The target was RaiA, a ribosome-associated translation inhibitor from Lentisphaerota, and the sequence used may be one domain of the protein. The site lay mainly on the face of its β-strands and an adjoining loop, and the binder was a nanobody.

Target sequence: MDIIVSARHFDLSEALKVQAENAAHAALDDLTLKISSVRVVLDIQKNVHKADVVVAIKNNLVSASAETVGDMNKSIVDALDKAGVQARKYLEKKQDHRDRDSIKEDAPAAE

Starting nanobody: QVQLVESGGGLVQPGRSLRLSCAASGYTISTALMAWYRQAPGKQRELVASILDEEFLVYADSVKGRFTISRDNGKNTVYLQMNSLKPEDTAVYYCNVNLKGYWGQGTQVTVSS

Predicted structure:
């Protein structure tokens, strides 16, 4: 499982990179055989600390984000926990072999 | 009020190329996770390619080396360059923003002798 951490609008410290990597392992280690890569993008604008997470899982993607006022560690953990929930739901649906995960029910603009 | 309009599909012979476009309105795609999916008749919709920014690009194994996803933020448009097309690439292709339930109408790609 490859974890890529980057930052926008600030310099990414080694400590924060390690914190993001540890949070990714905490949230996703039970799925690591199914996950090829994790991208964590951190951003600070004014006092808003945002973490965006994308997880590549087999032939699919899940993503999540979180933001706080001044608490980047919480933003990171929250975003990764949400991504882990989405990844688990995807794998459970695929293992169940239900056609429900085709995403056709919520087709935007088609109506 | 997000709208995604796919275009550029068609009927082509194996080995030919097509370029798909996905124009977005009501939403600025410059920092969004943009993706192409495809769905063949009787099959589940599957991821083809995605782009988050210039540093994160994901491709399905079946299209690596043949397809290229790109984005033009000035035109608010995502592209899928499809080279060396094969009959198994036949599907309706959909673009998607941030993995939400917002789907366009799709564009049909048919690769047949």
């Amino acid at each position: 499982m490859d974890i890529i951490v980057s930052a926008r609008h600030f310099d990414l410290s080694e400590a924060l990179k390690v914190q993001a990597e540890n949070a990714a392992h905490a949230a996703l280690d039970d799925l690591t055989l199914k996950i090829s890569s994790v991208r964590v993008v951190l951003d600070i604008q004014k006092n808003v600390h945002k973490a965006d997470v994308v997880v590549a899982i087999k032939n699919n993607l899940v993503s999540a984000s979180a933001e706080t006022v001044g608490d980047m560690n919480k933003s990171i953990v929250d975003a990764l926990d949400k991504a882990g929930v989405q990844a688990r739901k995807y794998l459970e649906k695929k293992q169940d072999h239900r056609d429900r995960d085709s995403i056709k029910e919520d087709a935007p603009a088609a109506e | 009020q997000v709208q995604l309009v796919e275009s550029g599909g068609g009927l082509v012979q194996p080995g030919r190329s097509l370029r798909l476009s996905c124009a977005a309105s009501g939403y600025t795609i410059s920092t969004a996770l943009m993706a192409w999916y495809r769905q063949a008749p009787g099959k589940q919709r599957e991821l083809v390619a995605s782009i988050l920014d210039e540093e994160f690009l994901v491709y399905a194994d079946s299209v690596k080396g043949r397809f290229t996803i790109s984005r033009d933020n000035g035109k608010n448009t995502v592209y899928l360059q499809m080279n060396s097309l094969k009959p198994e690439d036949t599907a309706v292709y959909y673009c998607n923003v941030n993995l939400k339930g917002y789907w366009g109408q799709g564009t049909q790609v048919t690769v047949s002798s």

All structures and outcomes here were computed, and none was confirmed by experiment. Residues are numbered sequentially along each chain, not by an antibody scheme. Every substitution was made in the nanobody, and each mutant was compared with its parent, the best design up to that point.

At the start, the nanobody's CDR2 gathered around the target's Arg39, while its CDR1 residue Leu33 rested on the target's Val54. Framework residue Leu47 lay along the target from Asn59 to Leu61.

The first mutant combined leucine 99 to histidine with tyrosine 102 to serine, both in CDR3, and was predicted to impair binding. Leu99 had rested against the target's Leu61 and Val62, whereas Tyr102 had no consistent partner. The mutant could not be placed reliably. A more polar ring at 99 may have spoiled a hydrophobic contact, but the substitutions were not separated, and the parent was kept.

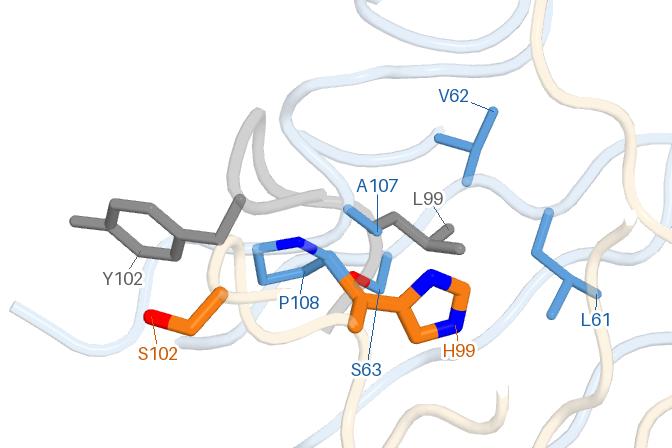
Leucine 99 to histidine and tyrosine 102 to serine near the target's Leu61, Val62 and Ser63, with old side chains in gray, new ones in orange and target residues in blue. Only one of the repeated predictions is pictured each time, with dashes for its possible hydrogen bonds; the text counts only contacts that most of the models share.

Glutamate 55 to aspartate in CDR2, together with asparagine 98 to proline in CDR3, came out ahead in the prediction. The shorter acid gave up a salt bridge to the target's Arg39, and the proline, replacing a residue with no regular contact, brushed the target's Leu61 and Ser63. The binder shifted: its Thr31 and Asp61 gained hydrogen bonds to the target's Arg8 and Asn59, and its Leu99 left the target's Leu61 for Asp52. Proline may have stiffened the loop usefully, though neither substitution can be credited alone. This mutant became the parent.

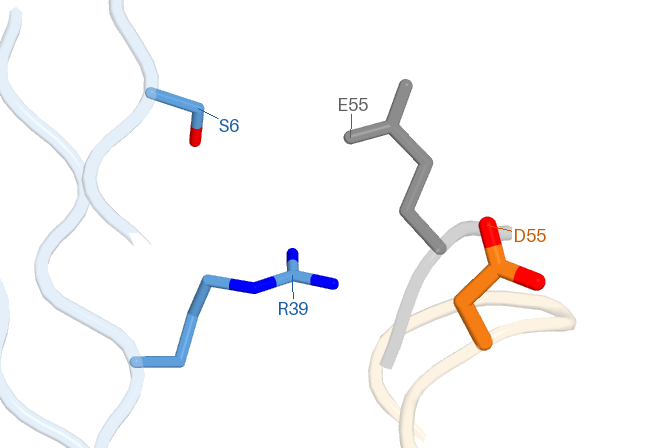
Glutamate 55 to aspartate, beside the target's Ser6 and Arg39.

With phenylalanine 56 to tryptophan in CDR2, predicted binding was reduced. The phenylalanine had covered the target's Arg39, Val54, Ala56 and Leu61. The indole added a hydrogen bond to the target's Ser37 but let go of Leu61, as did the binder's Leu33 when the pose moved. The new bond apparently did not repay the lost packing, and the substitution was dropped.

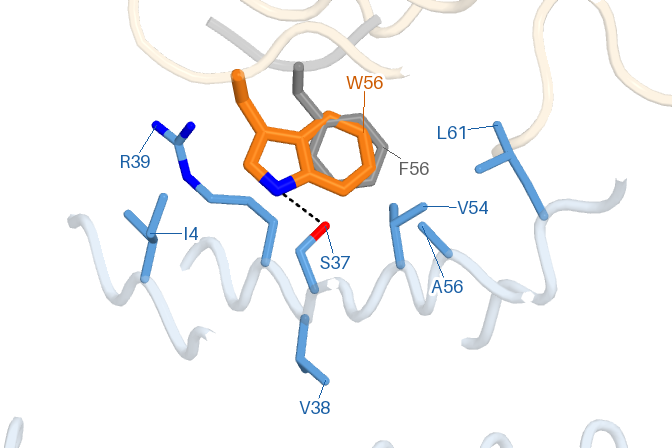
Phenylalanine 56 to tryptophan, among the target's Ser37, Arg39, Val54, Ala56 and Leu61.

Serine 50 to isoleucine and aspartate 53 to glutamate, both in CDR2, ranked far lower than the parent. Ser50 had only grazed the target's Leu61, while Asp53 formed a salt bridge with the target's Arg39. No dependable complex emerged. The longer acid may have misplaced its charge, or the branched isoleucine may have crowded the interface.

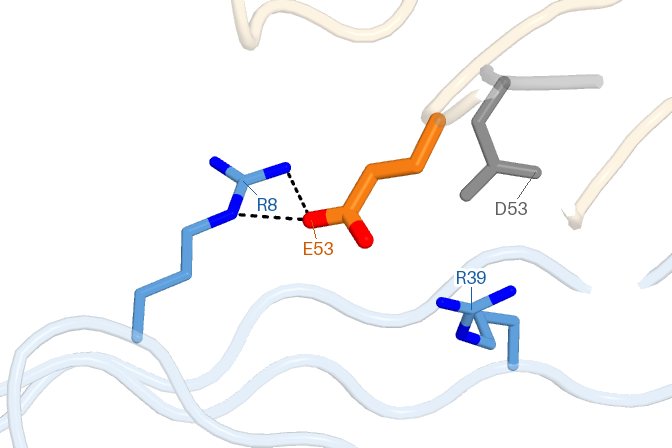
Aspartate 53 to glutamate, near the target's Arg8 and Arg39.

Valine 58 to alanine, also in CDR2, was predicted to weaken binding greatly. The valine had made only light contact with the target's Ala56, Asn60 and Leu61, yet without it the docking became uncertain. Those contacts hardly explain so large an effect, though the valine may have supported its neighbours.

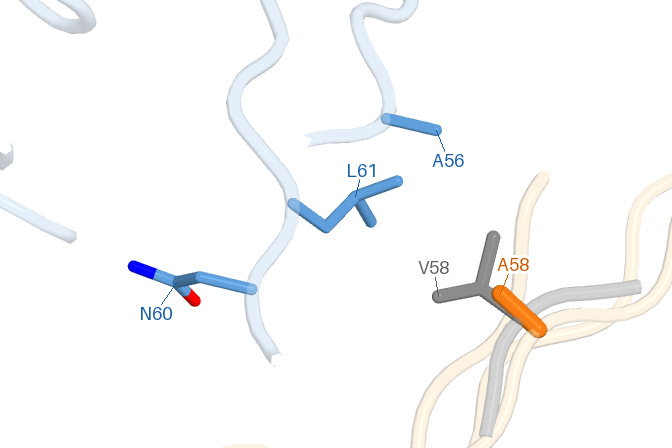
Valine 58 to alanine, laid onto the parent's pose beside the target's Ala56, Asn60 and Leu61.

Pairing leucine 33 to serine in CDR1 with leucine 99 to tryptophan in CDR3 left the mutant far behind in the prediction. Leu33 had sat on the target's Val54 and Leu61, and Leu99 on its Asp52, Ser63 and Ala64. One substitution removed nonpolar surface and the other added considerable bulk, so either could account for the lack of a credible pose.

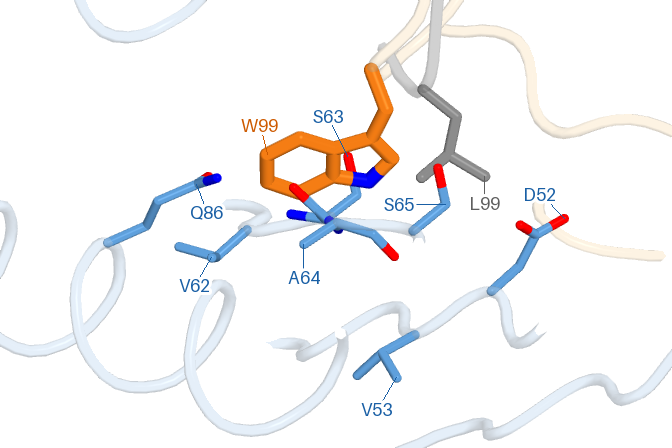
Leucine 99 to tryptophan, laid onto the parent's pose near the target's Asp52, Ser63 and Ala64.

Threonine 31 to glutamate in CDR1 was predicted to improve binding. The threonine had hydrogen-bonded to the target's Arg8 through both side chain and backbone. Glutamate kept the backbone bond and the packing, and turned the side-chain interaction into a salt bridge. Charge pairing probably outweighed the loss of a framework contact between Arg45 and the target's Ile103. The substitution was carried forward.

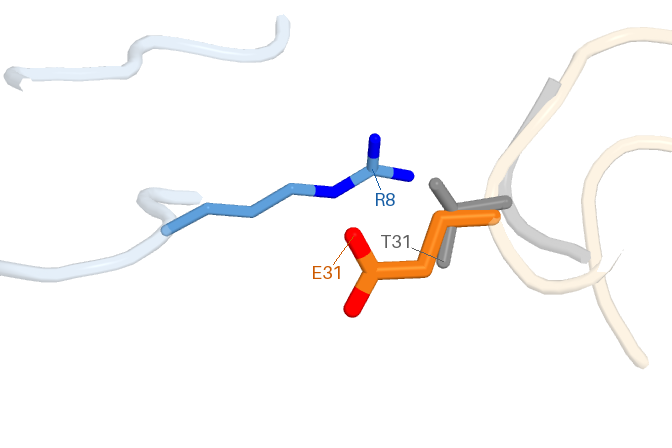
Threonine 31 to glutamate, next to the target's Arg8.

Predicted binding fell sharply with glutamate 31 to serine and leucine 99 to isoleucine. Serine retained only the backbone bond to the target's Arg8. Isoleucine, which branches closer to the backbone than leucine, lost the target's Asp52 and Ala64 and scarcely reached Ser63. The pose also moved, taking the binder's Leu33 off the target's Leu61. With both loops losing contacts, the blame could not be assigned, and the parent stood.

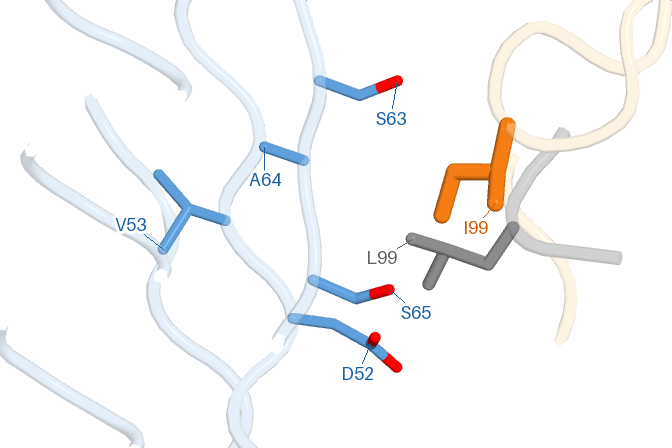
Leucine 99 to isoleucine, by the target's Asp52, Ser63 and Ala64.

Leucine 52 to aspartate in CDR2 ranked much lower. The leucine had leaned on the target's Arg39, and although an acid might seem a natural partner for arginine, the mutant found no settled position. Arginine also offers a long aliphatic stem and a flat face, which nonpolar cover seemed to suit better here.

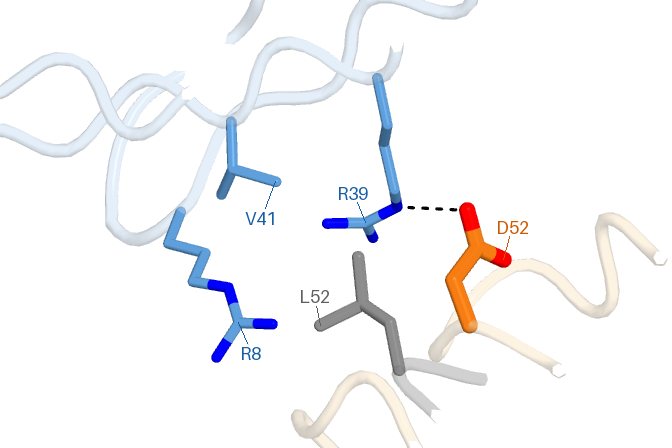
Leucine 52 to aspartate, near the target's Arg8, Arg39 and Val41.

Leucine 33 to phenylalanine in CDR1 was predicted to strengthen binding. The ring kept the target's Val54, left Leu61 and reached Arg39 and Val41. In the adjusted pose, the framework's Tyr37 hydrogen-bonded to the target's Asn60 and the backbone of Leu61, and its Leu47 formed a backbone-to-backbone bond with the target's Asn59. The binder's Asp61 lost its links to the target's Lys58 and Asn59. The gain plausibly came from both broader packing and a better seated framework, and this mutant became the parent.

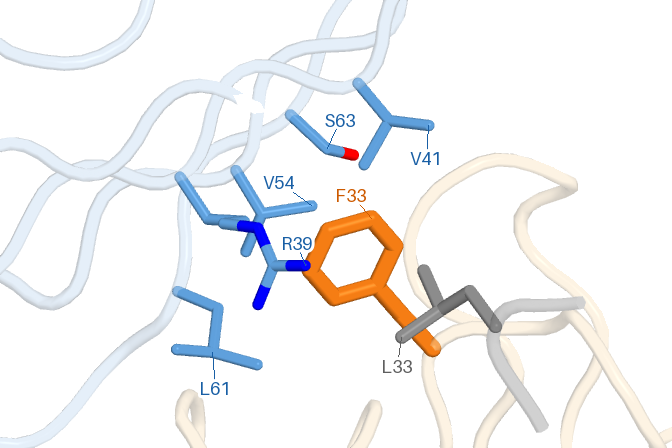
Leucine 33 to phenylalanine, among the target's Arg39, Val41, Val54 and Leu61.

Alanine 35 to valine in CDR1, made with leucine 52 to arginine in CDR2, came out far behind in the prediction. Ala35 had lain just within reach of the target's Leu61, and Leu52 against its Arg39. The modelled complex was unreliable. Setting one arginine against another probably introduced repulsion, although crowding by the valine could not be excluded.

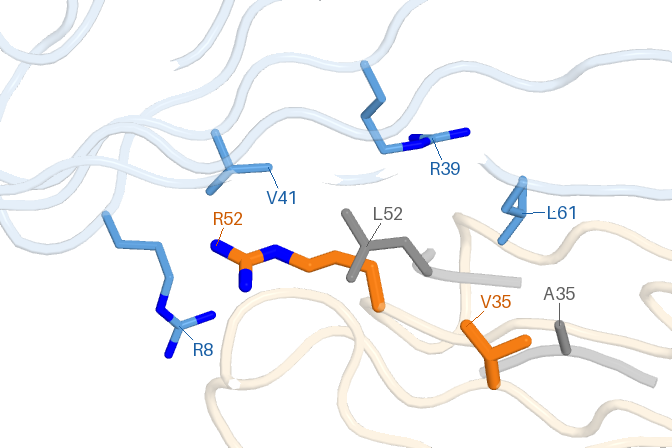
Leucine 52 to arginine and alanine 35 to valine, with the target's Arg39, Val41 and Leu61.

Leucine 99 to lysine with tyrosine 102 to isoleucine, both in CDR3, was predicted to impair binding severely. Leu99 by now touched the target's Asp52, Val54, Ser63 and Ala64, while Tyr102 still had no lasting contact. Lysine might have paired with that aspartate, but no trustworthy pose resulted. Disturbed packing at 99 seemed the likelier cause, though it was not isolated.

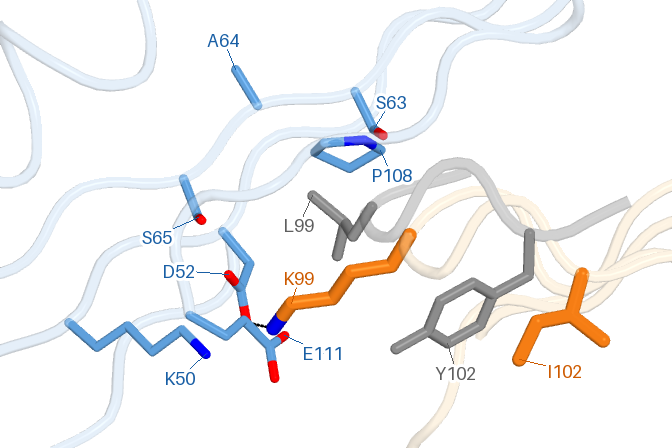
Leucine 99 to lysine and tyrosine 102 to isoleucine, with the target's Lys50, Asp52, Ser63 and Ala64.

For phenylalanine 33 to glutamate in CDR1 plus glycine 101 to tyrosine in CDR3, predicted binding was greatly reduced. The ring had covered the target's Arg39, Val41 and Val54, and the glycine had no stable partner. The mutant did not dock convincingly. A carboxylate would be poorly solvated against two valines, and replacing glycine may also have strained the loop.

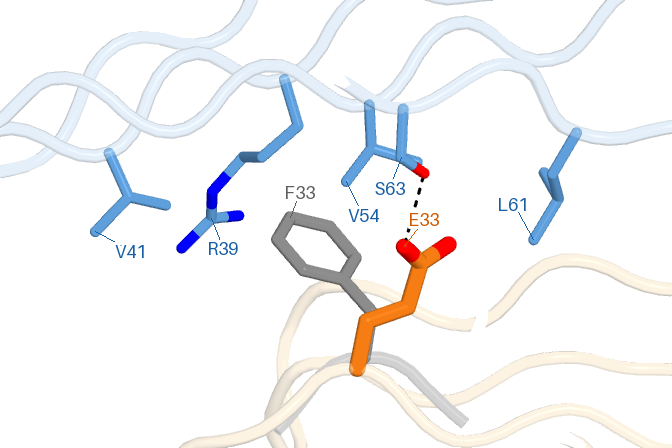
Phenylalanine 33 to glutamate, facing the target's Arg39, Val41 and Val54.

Leucine 99 to histidine, this time alone, ranked far lower. Leucine's fit against the target's Asp52, Val54, Ser63 and Ala64 gave way to an uncertain pose. In this parent the substitution was enough by itself, suggesting that a flat, polar ring could not stand in for the aliphatic side chain.

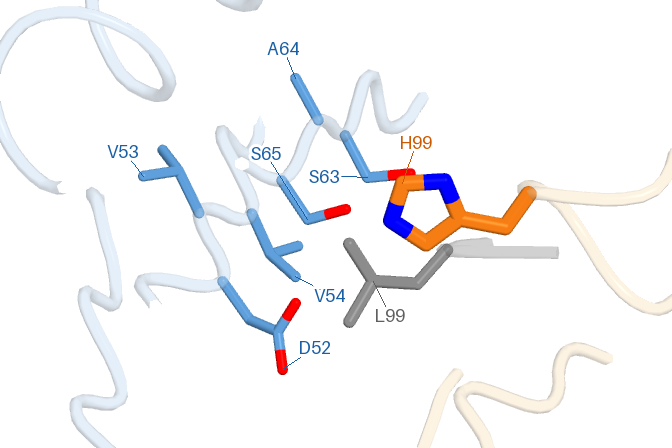
Leucine 99 to histidine, near the target's Asp52, Val54, Ser63 and Ala64.

Phenylalanine 56 to tryptophan in CDR2, now accompanied by lysine 100 to glutamate in CDR3, was predicted to improve binding. In this parent the phenylalanine touched just the target's Arg39 and Val54, and tryptophan extended that patch to Ser37, Val38 and Ala56. Glutamate found no steady partner, but it removed a positive charge from beside the target's Lys50. The binder's Glu31 lost its salt bridge, and its Ser50 slipped off the target's Leu61. Since tryptophan had ranked lower before, the difference could reflect the changed parent, the relieved repulsion or both. Both substitutions were kept.

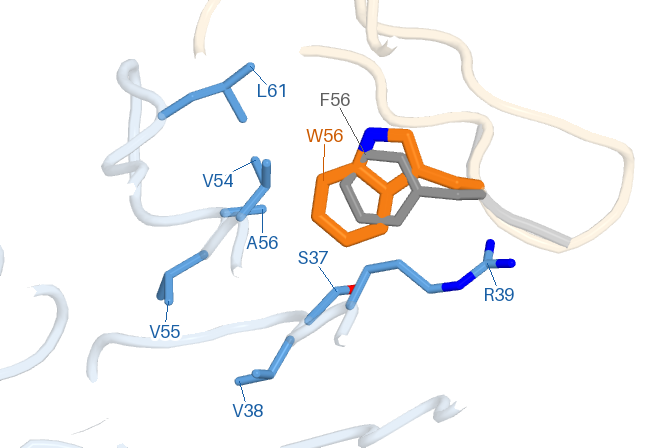
Phenylalanine 56 to tryptophan, over the target's Ser37, Val38, Arg39, Val54 and Ala56.

Leucine 52 to tryptophan was predicted to weaken binding substantially. The larger CDR2 side chain kept the target's Arg39 and added Val41, Asp52 and Val54. However, the pose changed: the binder's Phe33 moved off the target's Arg39 and Val41 toward Leu61, and its Trp56 lost the target's Val38. The indole seemed to compete for surface its neighbours already covered well.

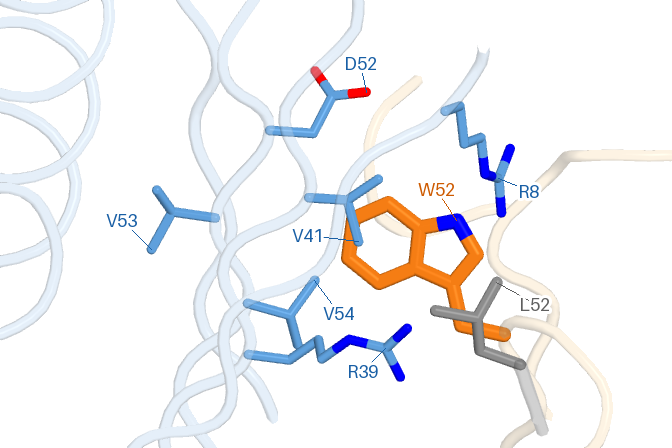
Leucine 52 to tryptophan, against the target's Arg39, Val41, Asp52 and Val54.

Proline 98 to leucine in CDR3 came out behind in the prediction. Proline had contacted the target's Leu61 and made a backbone hydrogen bond to Ser63. Leucine kept Leu61 and added Val54, but lost that bond, and the framework hydrogen bonds from Tyr37 and Leu47 disappeared too. The binder's Glu31 regained its salt bridge and its Asp61 a bond to the target's Asn59, apparently without making up the difference. The parent was retained.

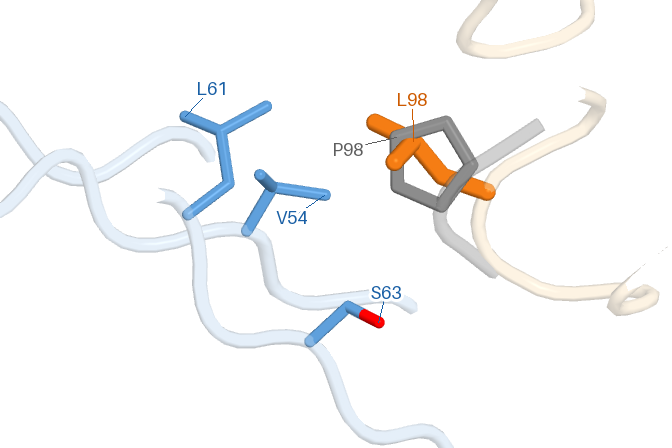
Proline 98 to leucine, beside the target's Val54, Leu61 and Ser63.

With leucine 99 to tyrosine, the mutant ranked far lower. The leucine had again been seated on the target's Asp52, Val54, Ser63 and Ala64, and the tyrosine version had no well-defined placement. Together with the other replacements here, this suggested a spot closely matched to leucine's size and shape.

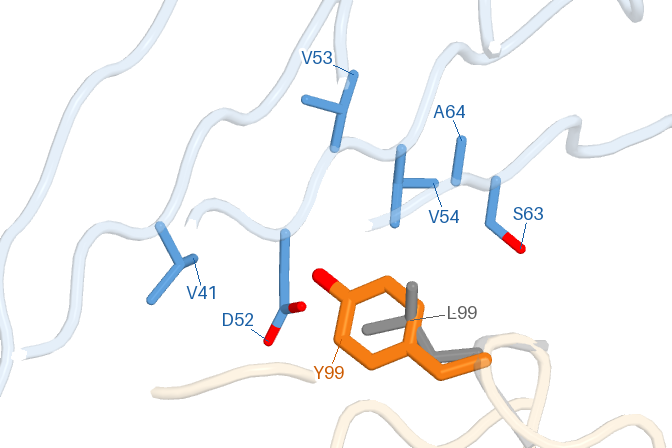
Leucine 99 to tyrosine, near the target's Asp52, Val54, Ser63 and Ala64.

Tryptophan 56 to glutamine strongly reduced predicted binding. The indole's broad contact with the target's Ser37, Val38, Arg39, Val54 and Ala56 shrank to glancing touches on Ile4, Ser6 and Arg39. As the pose drifted, the binder's Leu52 and Asp53 both lost the target's Arg39. An aromatic ring at 56 therefore appeared to hold the rest of CDR2 in place.

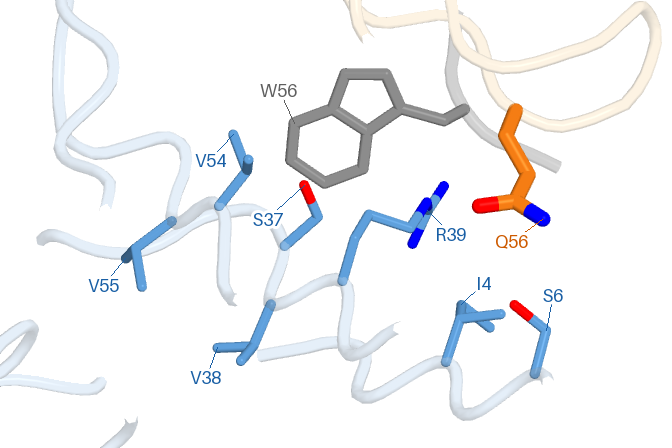
Tryptophan 56 to glutamine, with the target's Ile4, Ser6, Ser37, Arg39 and Val54.

The best design overall was the mutant that introduced Trp56 and Glu100, which also inherited Glu31, Phe33, Asp55 and Pro98. It ranked far higher than the starting nanobody, and its interface was predicted with confidence.

Final nanobody: QVQLVESGGGLVQPGRSLRLSCAASGYTISEAFMAWYRQAPGKQRELVASILDEDWLVYADSVKGRFTISRDNGKNTVYLQMNSLKPEDTAVYYCNVPLEGYWGQGTQVTVSS

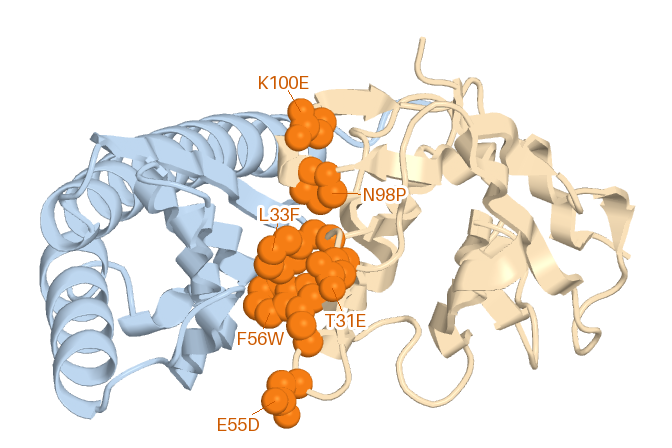
The final complex, with the target in pale blue, the binder in pale orange and side chains that differ from the start as orange spheres.

The predictions favored nonpolar cover over the target's Arg39, Val41 and Val54, supplied by phenylalanine at binder position 33, leucine at 52 and an aromatic at 56, with Asp53 pairing with the arginine's charge. They favored leucine at 99 against the target's Asp52, Val54, Ser63 and Ala64, proline at 98 and valine at 58, with the framework's Tyr37 and Leu47 hydrogen-bonded around the target's loop at Asn59 and Asn60. Glutamate suited position 31 beside the target's Arg8, although only its backbone bond survived in the final design, and avoiding a positive charge near the target's Lys50 may have helped. The predictions disfavored charge or extra bulk at 52, a smaller side chain at 58, glutamine at 56, and every mutant that replaced Phe33 or Leu99. New contacts tended not to pay when they displaced the packing and hydrogen bonds around them.